The target was a dinitrogenase iron-molybdenum cofactor biosynthesis domain-containing protein from Synergistota, possibly a single domain of it.

Target sequence: MKKAAVALDGGVVSEHFGRTREFLFVTIEDGKETKRELLAPPGGEHVPGLFPNWVKSMGADTVVAGGMGAQAKNLFRSFGIEICTVPPMDAESAVKALLSGSLESVDKECDHGHGRTCGK

Starting minibinder: SNEEEEEDERFNEMIQRMNIAFGQTIDIIQDEAKREAKGLSKKEARALMRETRKDIREMMKSFAKWIKALRKRHKAAKQQ

Predicted complex (target, then binder):
């Protein structure tokens, strides 16, 4: 069982993680979505660290966003949460790609020019 | 009722997970600051650690507000 947190702003993946309005938490079992919850954090992120804390406390293995600062990245890495950086896309497109194993991270840390597949 | 008791337990478990993750967040930020300080002069290291403590105090304030807001929402839901 795996859980992905898709950071959203107005129904699309948030381009700036710290401005995320809602998180879509998707539970995945055997490559199938078995549960989803759309949850707003209790408040906006006023100090770095609170959104990564929320994602960790909700049990996510993967976080999907358009971009995030170094501190959020460091926290996710320390938590063992996979970071998936994606271009602009709507929430359902991101979920479909995640479930089909076709969602690729566009992080500059590409190896051999290929993006890393997310949620594996 | 049993349903109300189960909702309270799920809520308390979520709060506990949030508290645990917050402690981990603080530890990570402090450890990173300590590692960064090793490459700095004594004056610069002290300044970095002071700024880190200030940031942590602000995080604690914001986290406390988050917990209070969650408890208020939970209590309001039970009064209906």

All structures and effects on binding described here were computed, and none was tested experimentally.

The Ala21Phe/Glu32Gln variant was built from the starting design and was predicted to be a much stronger binder. On the binder's first helix, Ala21 had rested against the target's Lys56, whereas the phenyl ring also reached Ser57 and Phe79. Gln32 turned simple packing against the target's Asn74 into a hydrogen bond. The binder's Met18 backbone also gained a hydrogen bond to target Ser57, and its Arg73 gained one to the backbone of target Ala40. The ring probably buried surface that a methyl group could not cover, although either substitution may have contributed. Both were carried forward in the working design.

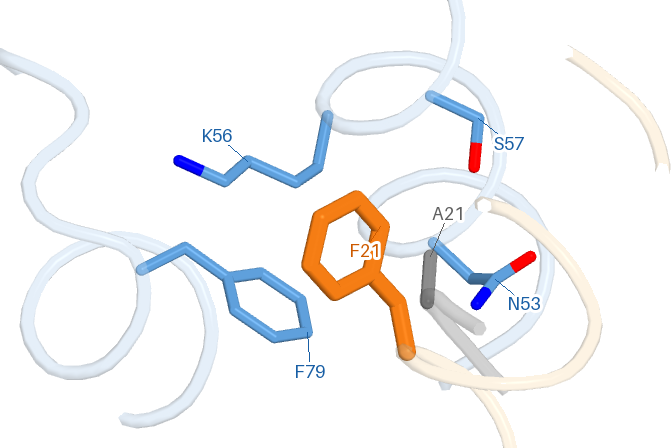
Ala21Phe beside target Asn53, Lys56, Ser57 and Phe79, with the old side chain gray, the new one orange and target residues blue. Throughout, dashed lines are the polar contacts of just the one model drawn; the text goes by what most predictions agree on, which may be fewer bonds.

With Ile29Tyr and Trp66Phe, the binder was a weaker predicted hit than the working design. Tyr29 met the target's Gln71, as isoleucine had. On the second helix, Phe66 kept tryptophan's contacts with target Pro41, Pro42, Leu50 and Trp54 but no longer reached Phe51. The binder's Phe22, Thr25 and Ile28 also lost contact with target Leu50, Gly49 and Ser78, respectively. This suggested looser seating of the first helix, which either substitution could have caused.

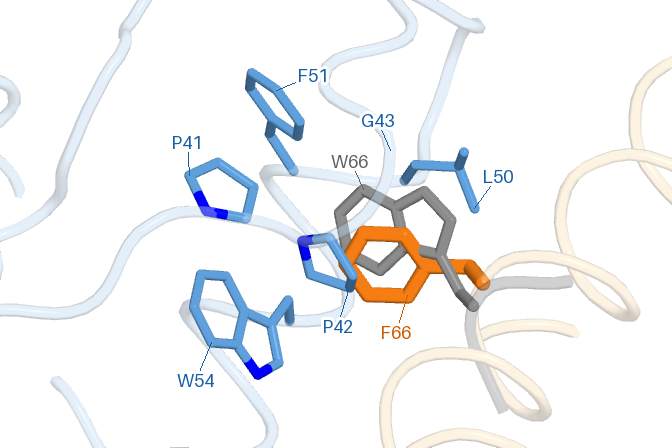
Trp66Phe with target Pro41, Pro42, Leu50, Phe51 and Trp54.

When the working design was given Met59Thr and Ser62Leu, it was expected to bind far less strongly. Met59 had lain against the target's Val47 and Leu50, while Ser62 only grazed those residues and Glu45. The variant could not be placed reliably on the target, so its contacts were unknown. Threonine may have been too short to replace methionine, or leucine may have crowded the target's loop.

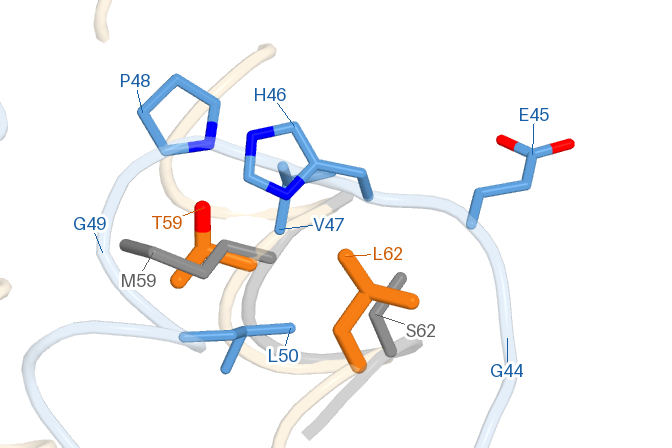
Met59Thr and Ser62Leu laid onto the earlier design's pose, near target Glu45, Val47 and Leu50.

The Ile29Glu/Trp66Gln variant was modeled as a much weaker binder. Its position on the target was uncertain. The substitutions put a charge where isoleucine had met target Gln71, and an amide where tryptophan had sat among the target's prolines, Leu50, Phe51 and Trp54. Such a nonpolar patch would offer glutamine little in return for shedding water, though Glu29 may also have hurt.

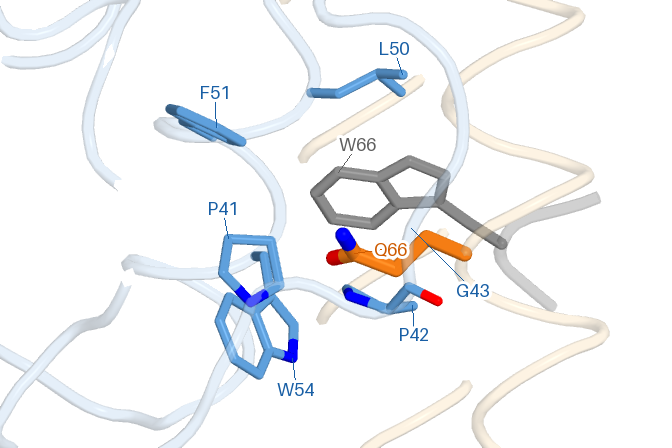
Trp66Gln laid onto the earlier design's pose, among target Pro41, Pro42, Leu50, Phe51 and Trp54.

The binder with Ile28Met and Gln32Asn was a far weaker predicted hit. Ile28 had fitted against Leu75 and Ser78 on a target helix, and methionine retained only Leu75. Asn32, one methylene shorter than glutamine, lost the hydrogen bond to target Asn74 and found no steady partner. Shape and reach therefore seemed to matter even when the chemistry stayed similar.

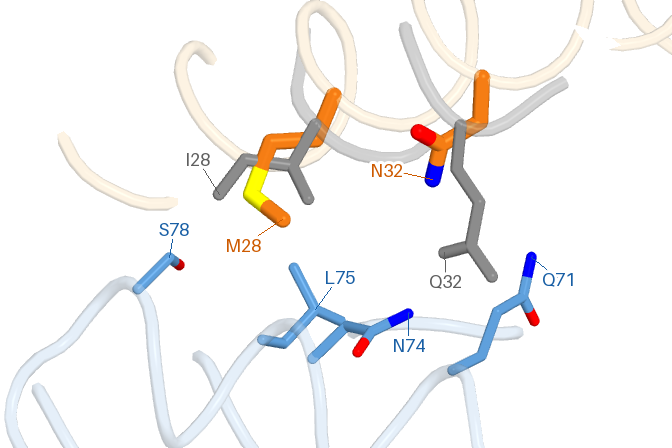
Ile28Met and Gln32Asn facing target Gln71, Asn74, Leu75 and Ser78.

Given Arg17Met and Phe63Tyr, the binder was expected to hold the target much less strongly. Arg17 had lain along the target's Ser57 and hydrogen-bonded to its backbone. Methionine, which has no side-chain donor, only brushed that residue. Tyr63 still met target Leu50, and the binder's Arg73 gained a hydrogen bond to the backbone of target Pro41. The lost arginine bond was the most visible cost, but the added hydroxyl could not be ruled out.

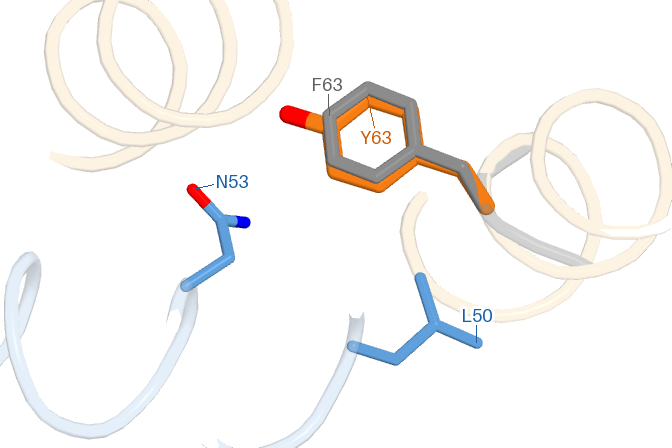
Phe63Tyr near target Leu50 and Asn53.

The Met14Thr/Trp66Leu variant was computed to be a much weaker binder. Met14 had only skimmed the target's Ser57 and Met58, and threonine skimmed Ser57 alone. Leu66 held on to target Pro42 and Leu50 but gave up Pro41, Phe51 and Trp54, while the binder's Phe22 came off Leu50. Although nonpolar, leucine probably lacked the broad, flat face needed to span this patch.

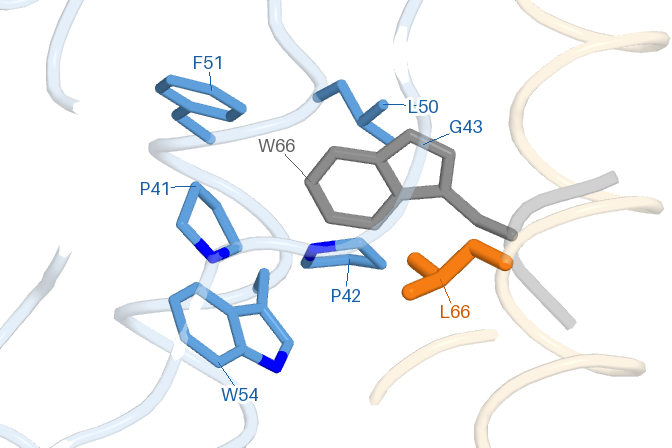
Trp66Leu with target Pro41, Pro42, Leu50, Phe51 and Trp54.

With Phe21Ala and Trp66Phe, the binder was a far weaker hit in the predictions. Ala21 kept target Lys56 and made a backbone hydrogen bond to Asn53, but no longer covered Ser57 or Phe79. Phe66 again missed target Phe51. The binder also lost Met18's bond to Ser57, Phe22's contact with Leu50 and Thr25's with Gly49. The drop exceeded that of Ile29Tyr/Trp66Phe, which indirectly suggested that the ring at position 21 mattered.

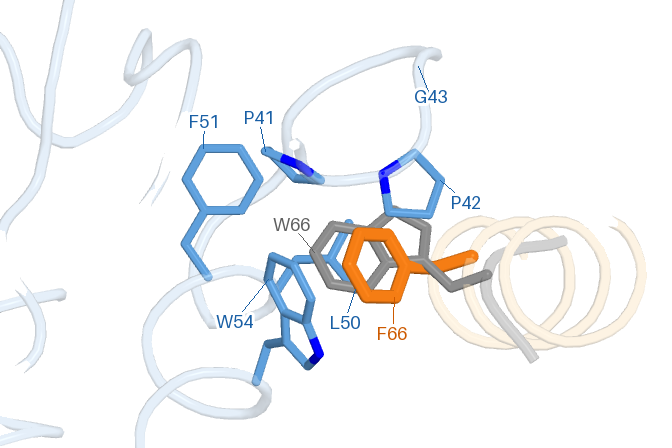
Trp66Phe against target Pro41, Pro42, Leu50, Phe51 and Trp54.

When Ser62Asn and Phe63Trp were introduced, the binder was expected to bind less strongly. Asn62 stayed at the fringe of target Val47 and Leu50, much like serine. Trp63 kept phenylalanine's contact with target Leu50 and added Asn53, and the binder's Ile28 picked up target Phe79. These added contacts did not explain the decline.

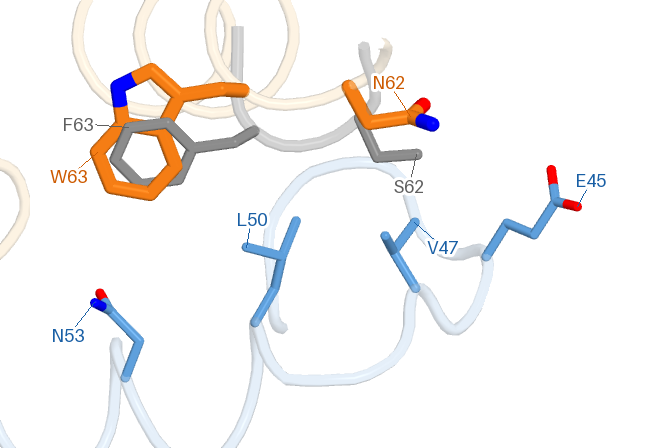
Phe63Trp and Ser62Asn near target Glu45, Val47, Leu50 and Asn53.

The Phe63Asn/Leu70Gln variant was modeled as much the weaker binder. Asn63 hardly reached target Leu50, and Gln70 lost leucine's contact with target Pro42. The binder gained a hydrogen bond from Thr25 to Asn53 and a contact from Asp55 to Pro48. However, its Met18 lost the bond to Ser57, Phe21 left Phe79, and Phe22 left Leu50. Amides appeared to be poor replacements for nonpolar groups facing leucine and proline.

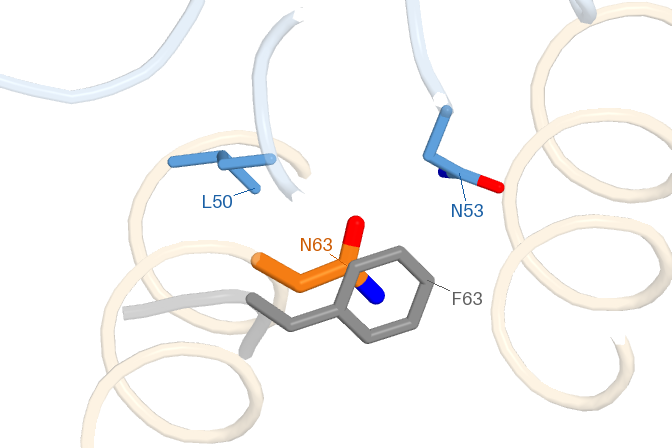
Phe63Asn near target Leu50 and Asn53.

The binder with Met18Arg and Leu70Tyr was a far weaker predicted hit. Met18 had nestled against the target's Trp54 and Ser57, with backbone hydrogen bonds to Asn53 and Ser57, and Leu70 had met target Pro42. No dependable model of the new complex emerged. Burying a charge at position 18 or fitting a bulky ring at 70 could each have disrupted it.

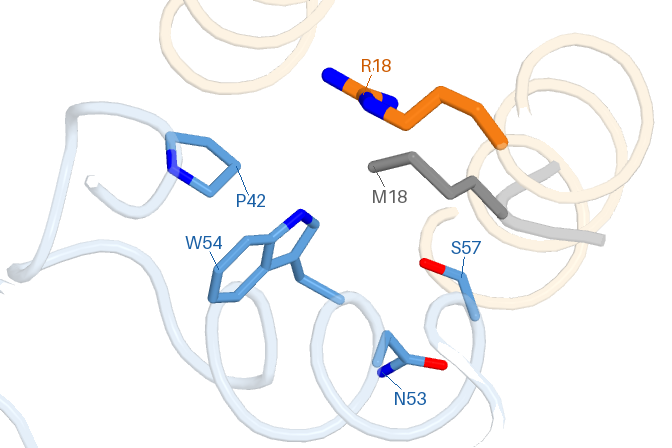
Met18Arg laid onto the earlier design's pose, near target Pro42, Asn53, Trp54 and Ser57.

With Arg17Leu and Met18Gln in place, the binder was expected to bind much less strongly. Leu17, like methionine before it, could not hydrogen-bond to the backbone of target Ser57. Gln18 still met Ser57 and kept its backbone bond to target Asn53, but lost Trp54 and the bond to Ser57. The binder's Phe22 and Thr25 also slipped off target Leu50 and Gly49. This target helix seemed to favor a donor at 17 beside a nonpolar side chain at 18, and the variant had reversed that arrangement.

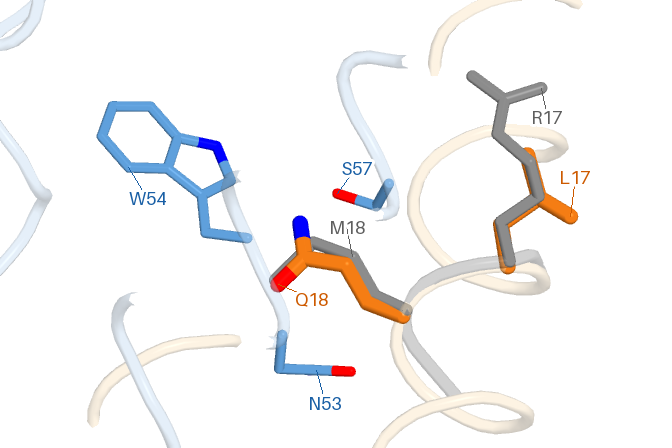
Met18Gln and Arg17Leu along target Asn53, Trp54 and Ser57.

The Thr25Val/Trp66Tyr variant was predicted to be a much weaker binder. Thr25 had sat against target Gly49 and Leu75, whereas valine only grazed Gly49 and Phe79. Of tryptophan's target partners, Tyr66 retained just Pro42. The binder's Phe22 and Phe63 both left target Leu50, and Met18 lost its bond to Ser57. Since phenylalanine at 66 had kept most of its contacts, tyrosine's hydroxyl may have fitted the nonpolar patch badly, though Val25 could also have shifted the binder.

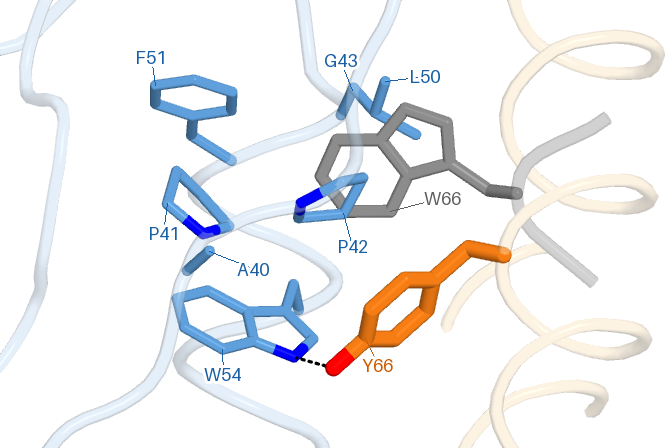
Trp66Tyr with target Pro41, Pro42, Leu50, Phe51 and Trp54.

With Phe63His and Trp66Phe, the binder was a weaker modeled hit. The smaller, more polar His63 scarcely met target Leu50, and Phe66 kept all of tryptophan's partners except Phe51. The binder's Phe22 and Thr25 again lost target Leu50 and Gly49. Thinner packing around Leu50 was a possible cause.

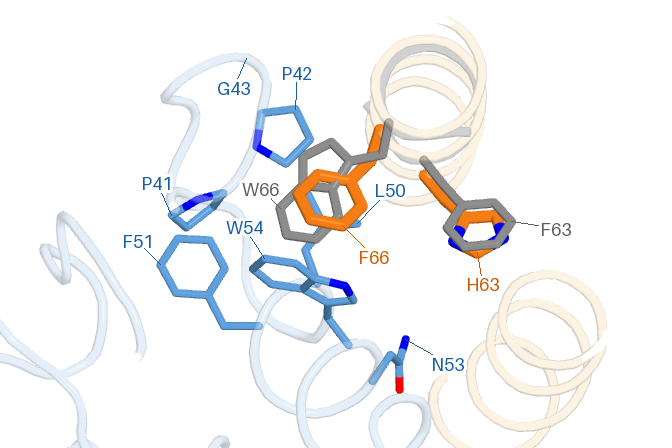
Trp66Phe and Phe63His around target Pro42, Leu50, Phe51, Asn53 and Trp54.

When given Phe22Gln and Trp66Phe, the binder was expected to bind more strongly. Phe22 had leaned on target Leu50, while glutamine only brushed Asn53. Phe66 covered target Pro41, Pro42, Leu50 and Trp54, again without Phe51. The binder's Met18 gained packing against Asn53, and its Phe63 left Leu50. The contacts did not readily explain the gain. Trp66Phe had fared worse with its other partners, so Gln22 or the pairing may have let the helices settle better. Both substitutions entered the working design.

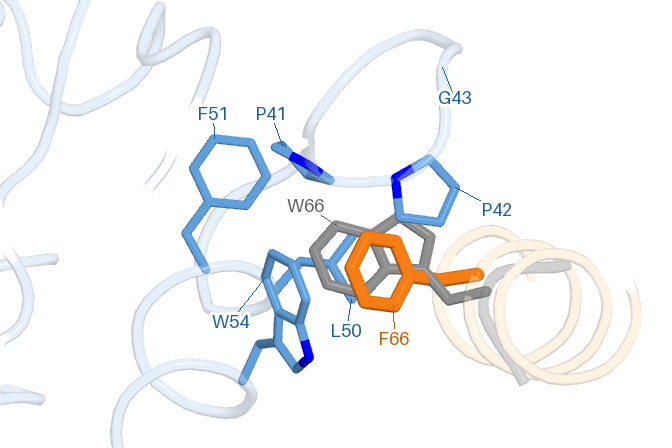
Trp66Phe among target Pro41, Pro42, Leu50, Phe51 and Trp54.

The Ser62Asp/Arg73Met variant, built from this new working design, was predicted to be neither stronger nor weaker. Ser62 had simply rested on target Val47. Aspartate packed against His46 and Val47 and hydrogen-bonded to His46 and the Val47 backbone, while the binder's Phe66 also reached His46. Met73 traded arginine's bond to the target's Ala40 backbone for packing on Pro42, and the binder's Met18 lost its packing on Ser57. Gains and losses may have canceled, and neither substitution was kept.

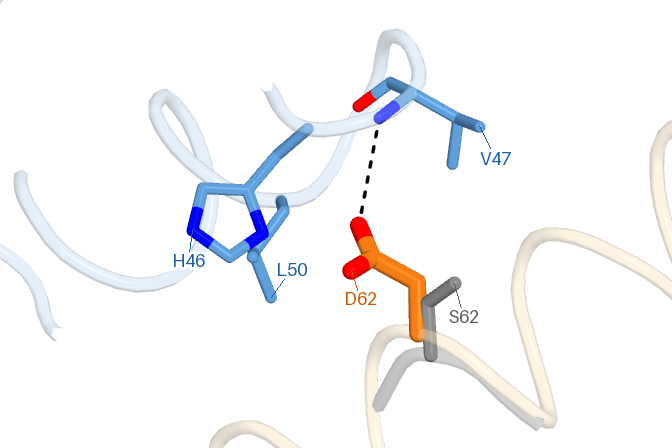
Ser62Asp beside target His46, Val47 and Leu50.

The best design overall carried Ala21Phe, Phe22Gln, Glu32Gln and Trp66Phe. It was predicted to bind far more strongly than the starting design, with a confidently modeled interface.

Final sequence: SNEEEEEDERFNEMIQRMNIFQGQTIDIIQDQAKREAKGLSKKEARALMRETRKDIREMMKSFAKFIKALRKRHKAAKQQ

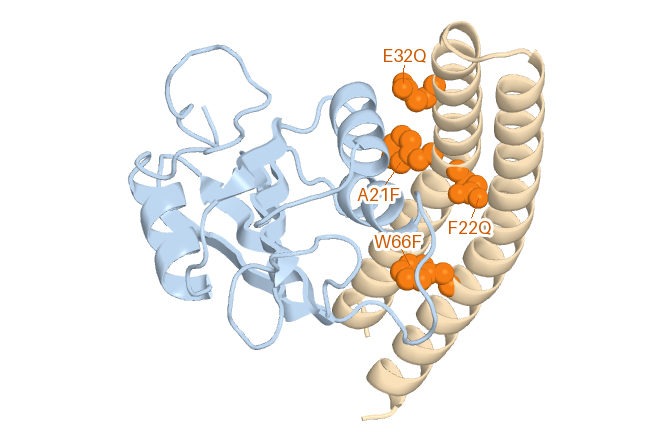
The final complex, with the target pale blue, the binder pale orange and side chains that differ from the start shown as orange spheres.

Because substitutions came in pairs, the preferences at single positions remained inferences. On the binder's first helix, the predictions favored Arg17 as a donor to the target's Ser57 backbone, nonpolar Met18 against Asn53 and Trp54, and a phenyl ring at 21 bridging Lys56, Ser57 and Phe79. Thr25, Ile28 and Ile29 covered target Gly49, Leu75, Ser78 and Gln71. Gln32 was retained, although its bond to target Asn74 was not evident in the final model.

On the second helix, the predictions favored an aromatic ring without a hydroxyl at 66, over target Pro41, Pro42, Leu50 and Trp54, with phenylalanine doing best when paired with Gln22. Nonpolar Met59 by target Val47 and Leu70 by Pro42 flanked that ring. Phe63 was best left alone, even though it ended without a clear target contact, while positions 62 and 73 tolerated a joint change. The predictions argued against polar or charged side chains at 18 and 70, leucine, glutamine or tyrosine at 66, shortening 21, 32 or 59, and removing the donor at 17.